The target is the flagellar protein FliT from Clostridium.

Target sequence: MDLDECLETYKAITLELIEKTKHGEDLEELLAQRSKVINEIGNIDFSKEELKNKISDLLILELDSELQSLVKAEKIKTKKQIDALRKNREARKNYGKIQEKPNFFSARS

Starting minibinder: QNRRRYRRLKRLARRNARNNIRFAKLLLARILSNEEDEDDGGSSESALAIAILISIRKLLKEARADQ

Computed backbone of the complex, before any changes:
Amino acid sequence: MDLDECLETYKAITLELIEKTKHGEDLEELLAQRSKVINEIGNIDFSKEELKNKISDLLILELDSELQSLVKAEKIKTKKQIDALRKNREARKNYGKIQEKPNFFSARS
Amino acid sequence: QNRRRYRRLKRLARRNARNNIRFAKLLLARILSNEEDEDDGGSSESALAIAILISIRKLLKEARADQ
């Protein structure tokens, strides 16, 4: 593939990753494909002028940053769900243990 | 299940950050190639290199926050 094809492919995969991240879909295959494209770009002999003309038009690095932010947000959201479920289980356990109400503990201290 | 998903997302975030940084560094190396170290009056090459450096700095900051 030449540089243009590689950069367009990288951009297309990144856009698909962004959409899959929003929908909680699996990312591993697309991440592997994008990594192969990075390797191909590293093996292509191209000039700085070719790169300047393409990279400014493609906004690829902005898309990379957006993808990273979305994946981190999904990670944080999942962590909050884990913490909420743990808190609910602990509250239920403590409530069950307290149901054997000793009379002297029903007084306020 | 949620713990497995969290660990997977953590791995994917680290892998994605490393690959994004690798890609940005590859682009920067080609822009800063010594084969074209000349005094061209156009500063568009310097502006592109600066934009890539800013992107690398941002990606590194995000990768450290994931640790």

All structures and outcomes here were computed, and none has been confirmed by experiment.

## Round 1: Asn19

The first edit put glutamine in place of Asn19, a residue on the binder's first helix that only grazed the target's Ser35 and Ile38. The variant outperformed the starting design in silico and became the parent sequence.

Gln19 lay against the target's Leu31, Ser35 and Ile38, and hydrogen-bonded to Arg34 and the backbone of Leu31. Glutamine carries the same amide as asparagine on a chain one carbon longer, which probably brought these partners within reach.

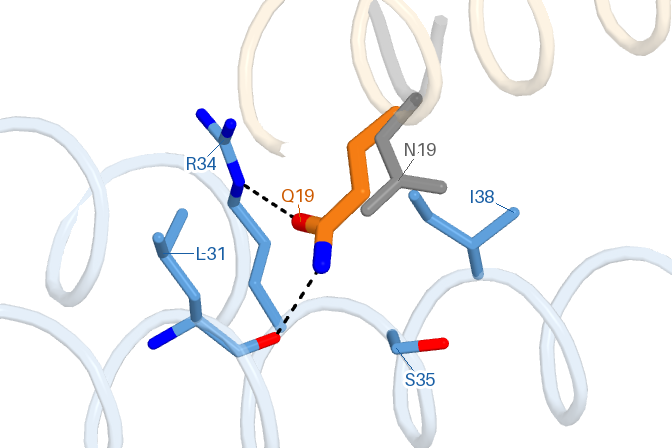
Glutamine in place of Asn19 beside Leu31, Arg34, Ser35 and Ile38, with the old side chain gray, the new one orange and target residues blue. In every panel, a dashed line is a polar contact in that particular model; the discussion ignores those that don't recur across predictions.

## Round 2: Arg11

Next came tyrosine in place of Arg11, which formed a salt bridge from the first helix to the target's Glu28. The predicted result was about even, so the parent sequence stayed.

Tyr11 hardly reached Glu28, but the binder's Arg8 and Arg15 both picked up salt bridges to it. These neighbors apparently covered for the missing charge.

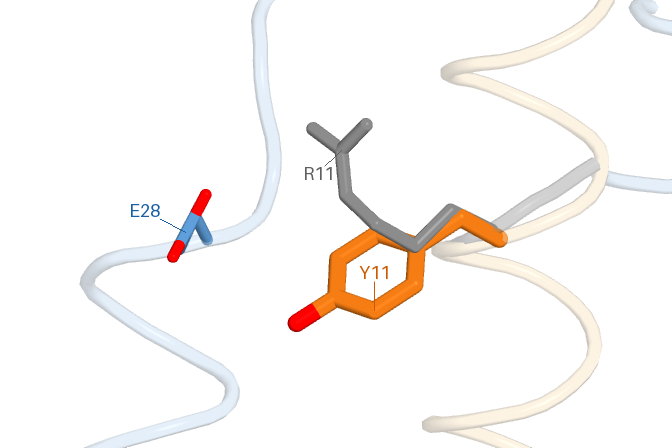
Tyrosine in place of Arg11, with the target's Glu28.

## Round 3: Gln19 and Arg22

This round paired methionine in place of Gln19 with glutamate in place of Arg22. Gln19 held its hydrogen bonds to the target's Leu31 and Arg34, while Arg22, a turn further along, bonded to Ser35 and Asn39 and rested on Ile38. In silico, the pair underperformed the parent by a wide margin.

No reliable complex emerged. Methionine lacks glutamine's amide, and glutamate reverses arginine's charge and cannot donate its hydrogen bonds. Either edit could have been responsible.

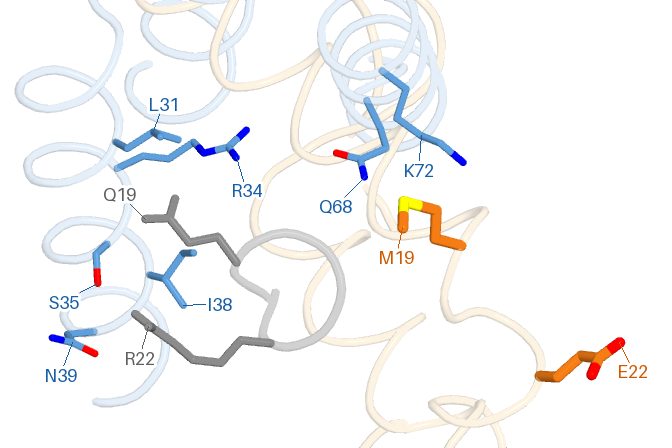
Methionine in place of Gln19 and glutamate in place of Arg22, overlaid on the parent's pose near the target's Leu31, Arg34, Ser35, Ile38 and Asn39.

## Round 4: Ala17 and Phe23

The first helix took aspartate in place of Ala17 and asparagine in place of Phe23. Ala17 brushed the target's Gln68, and Phe23 sat among Leu7, Tyr10, Ile38, Ile41 and Ile60. The variant heavily underperformed in silico and was dropped.

Its position on the target was uncertain. A polar amide is a poor match for that hydrophobic pocket, and a charge at position 17 may also have been costly, but the effects could not be separated.

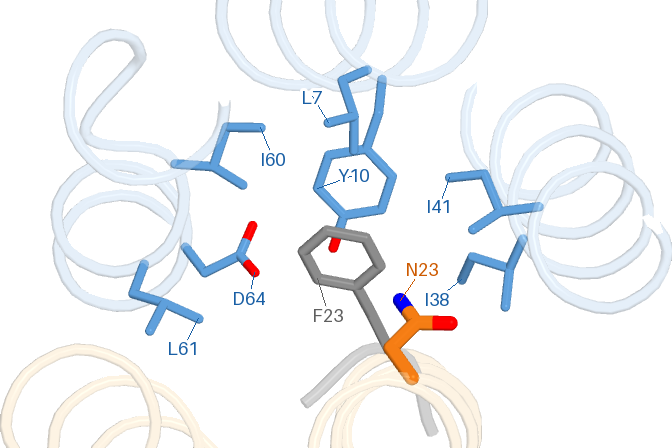
Asparagine in place of Phe23, overlaid on the parent's pose among the target's Leu7, Tyr10, Ile38, Ile41 and Ile60.

## Round 5: Lys58

On the binder's second helix, glutamine went in place of Lys58, which hydrogen-bonded to the target's Ser65. The prediction hardly moved, and the parent was kept.

Gln58 made no lasting contact with the target, suggesting that the bond to Ser65 contributed little.

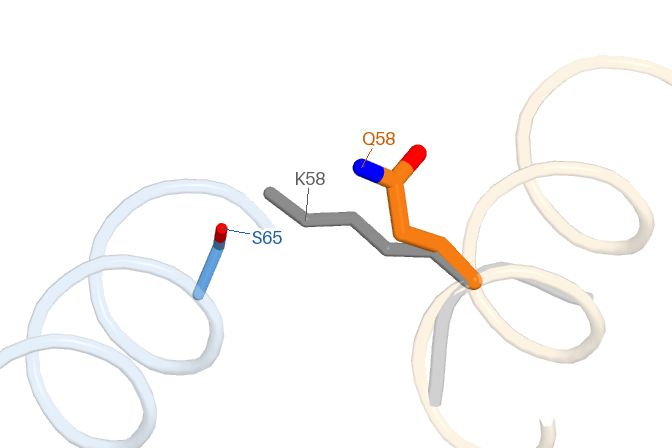
Glutamine in place of Lys58, with the target's Ser65.

## Round 6: Leu27

The edit was tyrosine in place of the binder's Leu27, which nestled against the target's Leu51 and Ile55 from the first helix. This design underperformed badly in silico and was set aside.

It could not be placed on the target with confidence. Tyrosine's rigid ring and polar hydroxyl probably fit poorly in a hydrophobic space that suited leucine.

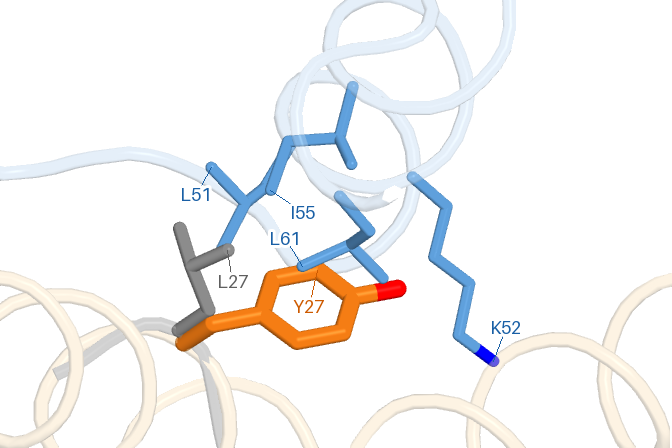
Tyrosine in place of the binder's Leu27, overlaid on the parent's pose near the target's Leu51, Lys52, Ile55 and Leu61.

## Round 7: Lys58

Histidine in place of Lys58 offered another alternative to the lysine that bonded to the target's Ser65. It finished level with the parent in silico and was not adopted.

His58 found no steady partner, while the binder's Asn20 gained a hydrogen bond to the backbone of the target's Asp64. Again, the link to Ser65 looked dispensable.

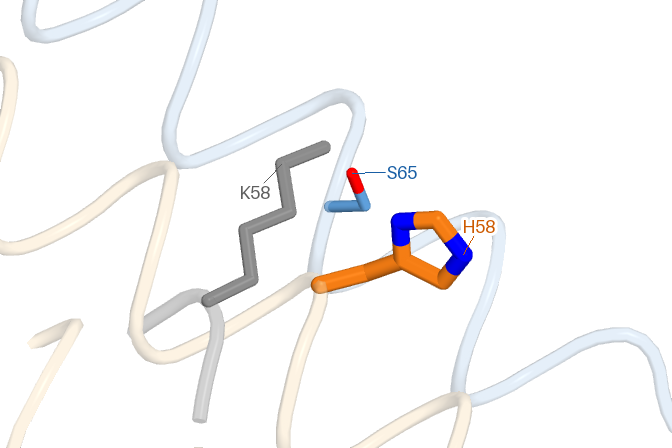
Histidine in place of Lys58, with the target's Ser65.

## Round 8: Glu45 and Lys58

The second helix received histidine in place of Glu45 and arginine in place of Lys58. Glu45 formed salt bridges with the target's Lys48 and Lys52, and Lys58 bonded to Ser65. The computed outcome was essentially unchanged, leaving the parent as it was.

Neither new residue held on to the target, and the binder's Arg22 lost its bond to the target's Asn39. Charge pairs exposed to water often add little, which may explain the tolerance.

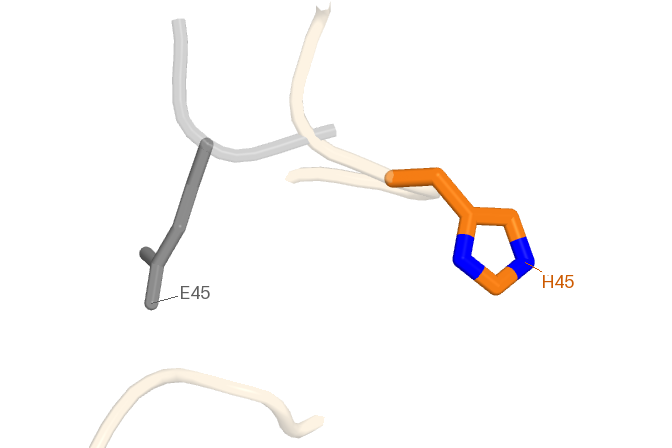
Histidine in place of Glu45, with the old binder overlaid on the new pose and no target residue near enough to draw.

## Round 9: Arg30 and Ser55

This variant had lysine in place of Arg30 and glutamine in place of Ser55. Late in the first helix, Arg30 bonded to the backbone of the target's Gly42 and Ile44 and leaned on Phe46. On the second helix, Ser55 skimmed the target's Leu61. The design tied with the parent in silico, and neither edit was kept.

Lys30 traded the backbone bonds for a salt bridge to the target's Asp45 and lay against Phe46 and Leu51, plausibly an even exchange. Gln55 only brushed Leu61, Asp64 and Ser65.

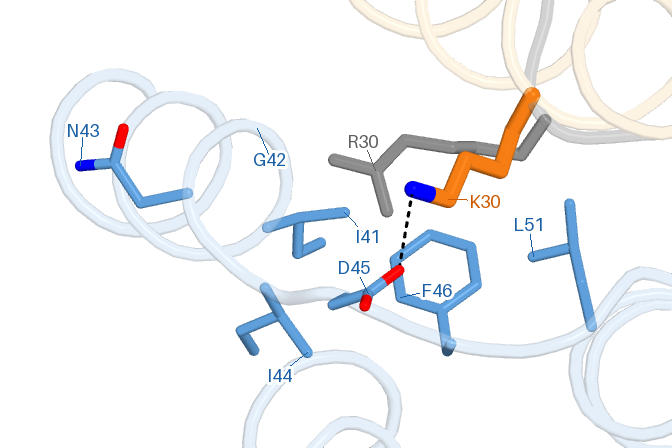
Lysine in place of Arg30, near the target's Gly42, Ile44, Asp45, Phe46 and Leu51.

## Round 10: Leu12 and Gln19

Phenylalanine in place of Leu12 came with arginine in place of Gln19. On the first helix, Leu12 touched the target's Leu27 and Glu28, and Gln19 bonded to Leu31 and Arg34. Together the edits underperformed sharply in silico and were discarded.

The prediction gave no dependable binding arrangement. Arg19 would bring a positive charge close to the target's Arg34, and Phe12 might crowd its neighbors, but neither was tested alone.

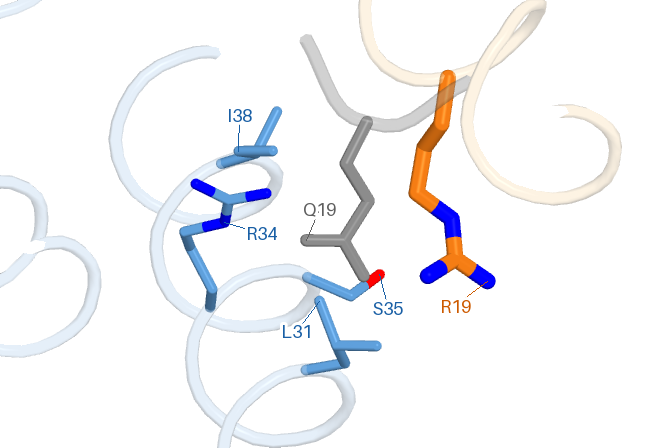
Arginine in place of Gln19, overlaid on the parent's pose beside the target's Leu31, Arg34, Ser35 and Ile38.

## Round 11: Asn2 and Lys10

Early in the first helix, the edits were lysine in place of Asn2 and tyrosine in place of Lys10. Asn2 rested on the target's Ile82, and Lys10 on its Lys75. The variant greatly underperformed the parent in silico and went no further.

No trustworthy complex was predicted. The modest original contacts do not explain so large a loss, or show which edit caused it.

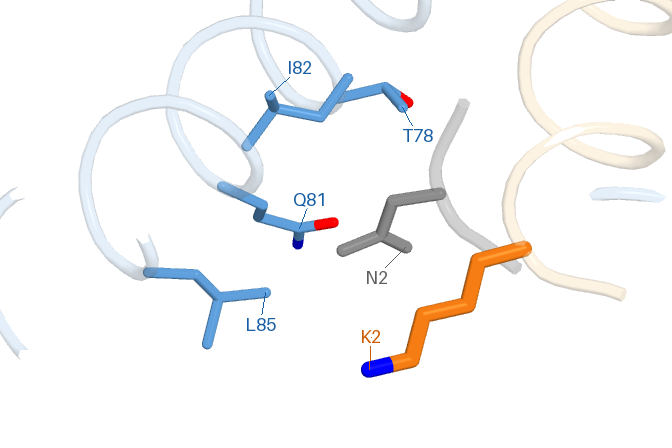
Lysine in place of Asn2, overlaid on the parent's pose near the target's Thr78, Gln81, Ile82 and Leu85.

## Round 12: Phe23

Isoleucine went in place of Phe23, whose ring occupied the pocket lined by the target's Leu7, Tyr10, Ile38, Ile41 and Ile60. The two versions performed about equally in silico, and phenylalanine stayed.

The smaller Ile23 reached only Tyr10 and Ile41. The pocket evidently did not require an aromatic ring, and hydrophobic character may have been enough.

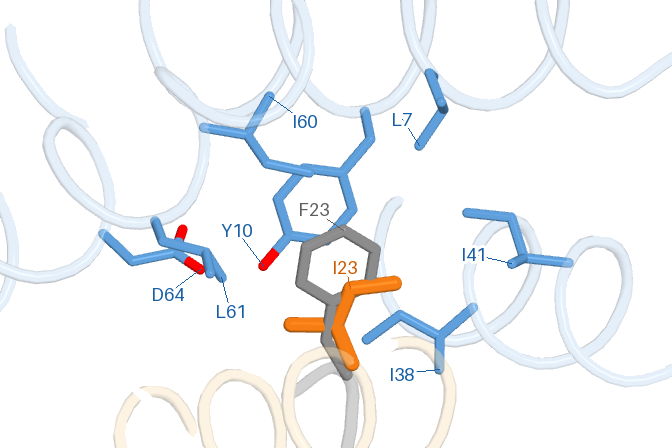
Isoleucine in place of Phe23, among the target's Leu7, Tyr10, Ile38, Ile41 and Ile60.

## Round 13: Gln19 and Lys58

Two earlier edits met here: methionine in place of Gln19 and glutamine in place of Lys58. The old residues bonded to the target's Leu31 and Arg34, and to its Ser65, respectively. The combination underperformed severely in silico, and the parent remained.

The binder's placement was again unresolved. Since Gln58 alone had made little difference, Met19 was the likely cause. Methionine is similar in length to glutamine but cannot reproduce its amide hydrogen bonds.

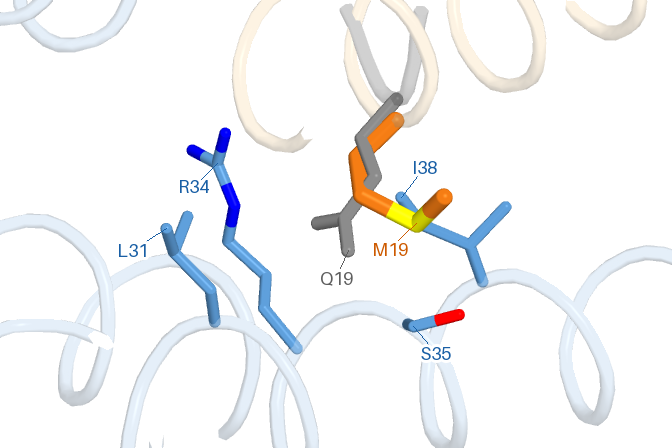
Methionine in place of Gln19, beside the target's Leu31, Arg34, Ser35 and Ile38.

## Round 14: Ala17

This round tried serine in place of Ala17, which made only glancing contact with the target's Gln68. In silico it underperformed by a large margin and was not kept.

There was no convincing pose, and the light original contact does not explain why. Serine is more polar than alanine and less favorable in a helix, either of which might matter. Aspartate shares both traits, so position 17 alone could have accounted for round 4.

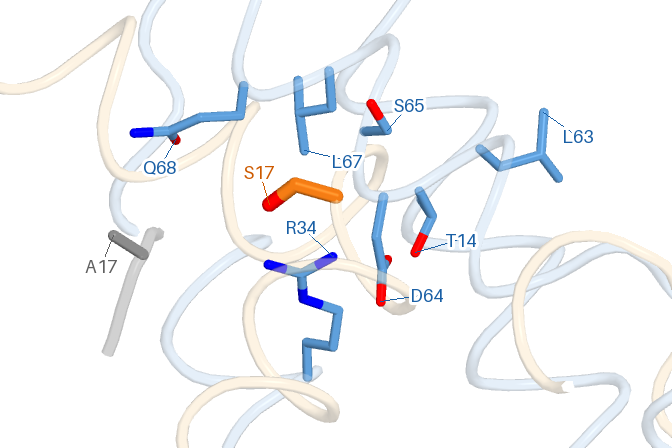
Serine in place of Ala17, overlaid on the parent's pose near the target's Arg34, Asp64, Leu67 and Gln68.

## Round 15: Arg15

The first helix took glycine in place of Arg15, which bonded to the backbone of the target's Glu28 and lay across Leu31. The result was a steep underperformance in silico, so arginine stayed.

The binder had no well-defined position on the target. Glycine removes the side chain covering Leu31 and tends to loosen helices, and both effects may have contributed.

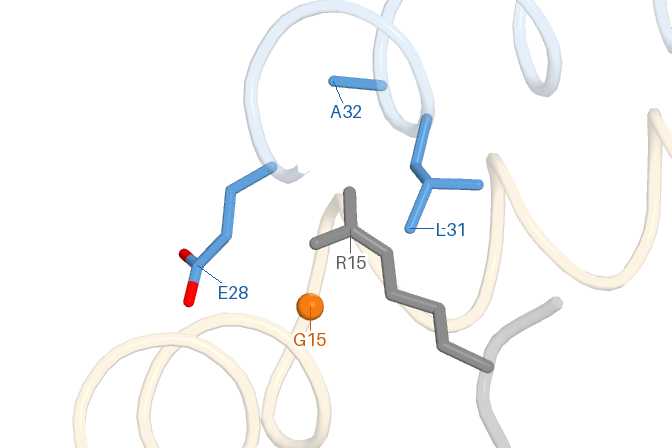
Glycine in place of Arg15, overlaid on the parent's pose beside the target's Glu28, Leu31 and Ala32.

## Round 16: Asp39 and Asp40

The loop between the binder's helices received glutamate in place of Asp39 and proline in place of Asp40. Neither aspartate had a consistent contact with the target. This variant outperformed the parent in silico, and both edits entered the parent sequence.

The new residues also stayed clear of the target, but contacts shifted elsewhere. The binder's Tyr6, Ile52 and Ser55 settled against the target's Thr78, Lys52 and Leu61, respectively. Meanwhile, its Asn16 lost a bond to Gln68, Asn20 lost one to Arg34, and Phe23 left Ile41.

These mixed changes do not clearly explain the gain. Proline may have stiffened the loop, though neither edit can be credited alone.

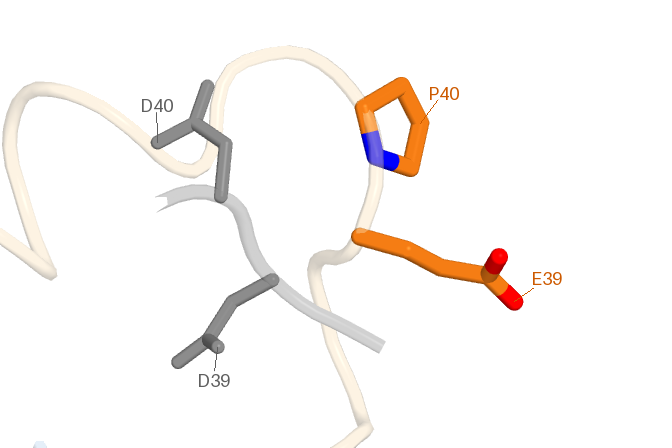
Glutamate in place of Asp39 and proline in place of Asp40, with no target residue near enough to draw.

## Round 17: Arg15

Phenylalanine was tried in place of Arg15, which in the current parent rested on the target's Leu31. It roughly matched the parent in silico and was not carried forward.

Phe15 covered the target's Leu31 and Ala32, while the binder's Phe23 lost touch with Leu7. Taken with the glycine result, this suggested that position 15 needed a substantial, helix-compatible side chain more than a charge.

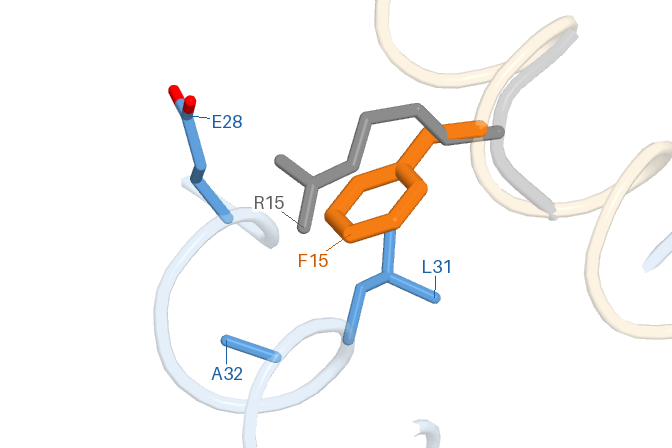
Phenylalanine in place of Arg15, beside the target's Glu28, Leu31 and Ala32.

## Round 18: Asn16

The edit was valine in place of Asn16, a first-helix residue that bonded to the target's Arg34 and touched Leu67. Valine outperformed asparagine in silico and was kept.

Val16 fitted against the target's Leu31, Leu67 and Gln68, where a nonpolar side chain probably suited the leucines better. The binder's Asn20 took up bonds to Arg34 and the backbone of Asp64, so Arg34 lost little, and Phe23 returned to Ile41. The binder's Leu12, Ile52 and Ser55 lost contact with the target's Glu28, Lys52 and Leu61, respectively.

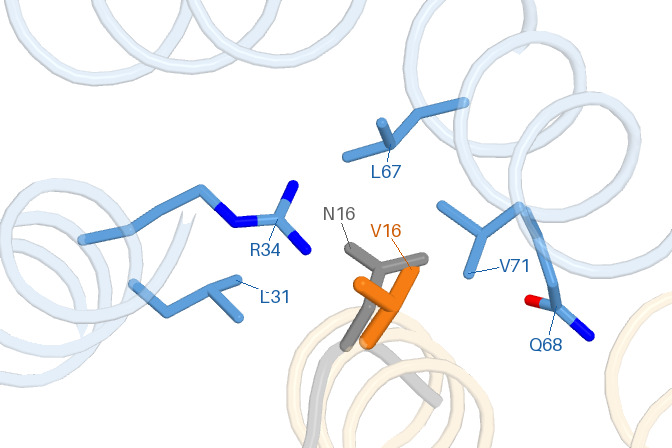
Valine in place of Asn16, among the target's Leu31, Arg34, Leu67, Gln68 and Val71.

## What FliT wants from a binder

The best design carried Val16, Gln19, Glu39 and Pro40. It far outperformed the starting design in silico, and its interface was predicted with confidence.

Final sequence: QNRRRYRRLKRLARRVARQNIRFAKLLLARILSNEEDEEPGGSSESALAIAILISIRKLLKEARADQ

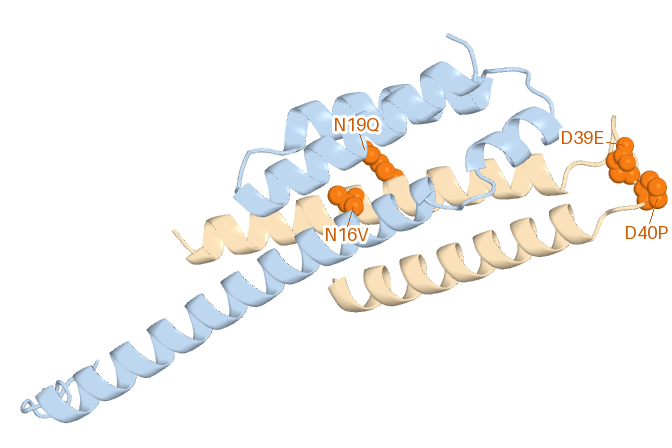
The final complex, with the target pale blue, the binder pale orange and the side chains that differ from the start as orange spheres.

The predictions favor a binder whose first helix carries most of the interface, with hydrophobic side chains on the target's hydrophobic patches. That means valine at binder position 16 against Leu31 and Leu67, phenylalanine or isoleucine at 23 near Tyr10 and Ile41, and leucine at 27 against Leu51 and Ile55. Between these, they favor glutamine at 19, bonded to the target's Arg34 and Leu31 backbone and supported by the binder's Asn20. Alanine suits position 17, and a sizable side chain such as arginine or phenylalanine suits 15.

Binder positions 11, 30, 45, 55 and 58 tolerated the edits tried, so their particular polar contacts appear negotiable. The predictions also favor the Glu39 and Pro40 pair in the loop, away from the target.

They argue against glycine at 15, serine at 17, tyrosine at 27 and, very likely, methionine at 19. The edits at 2, 10, 12 and 22, along with aspartate at 17, arginine at 19 and asparagine at 23, appeared only in poorly performing pairs, so they warrant caution although their individual effects remain unknown.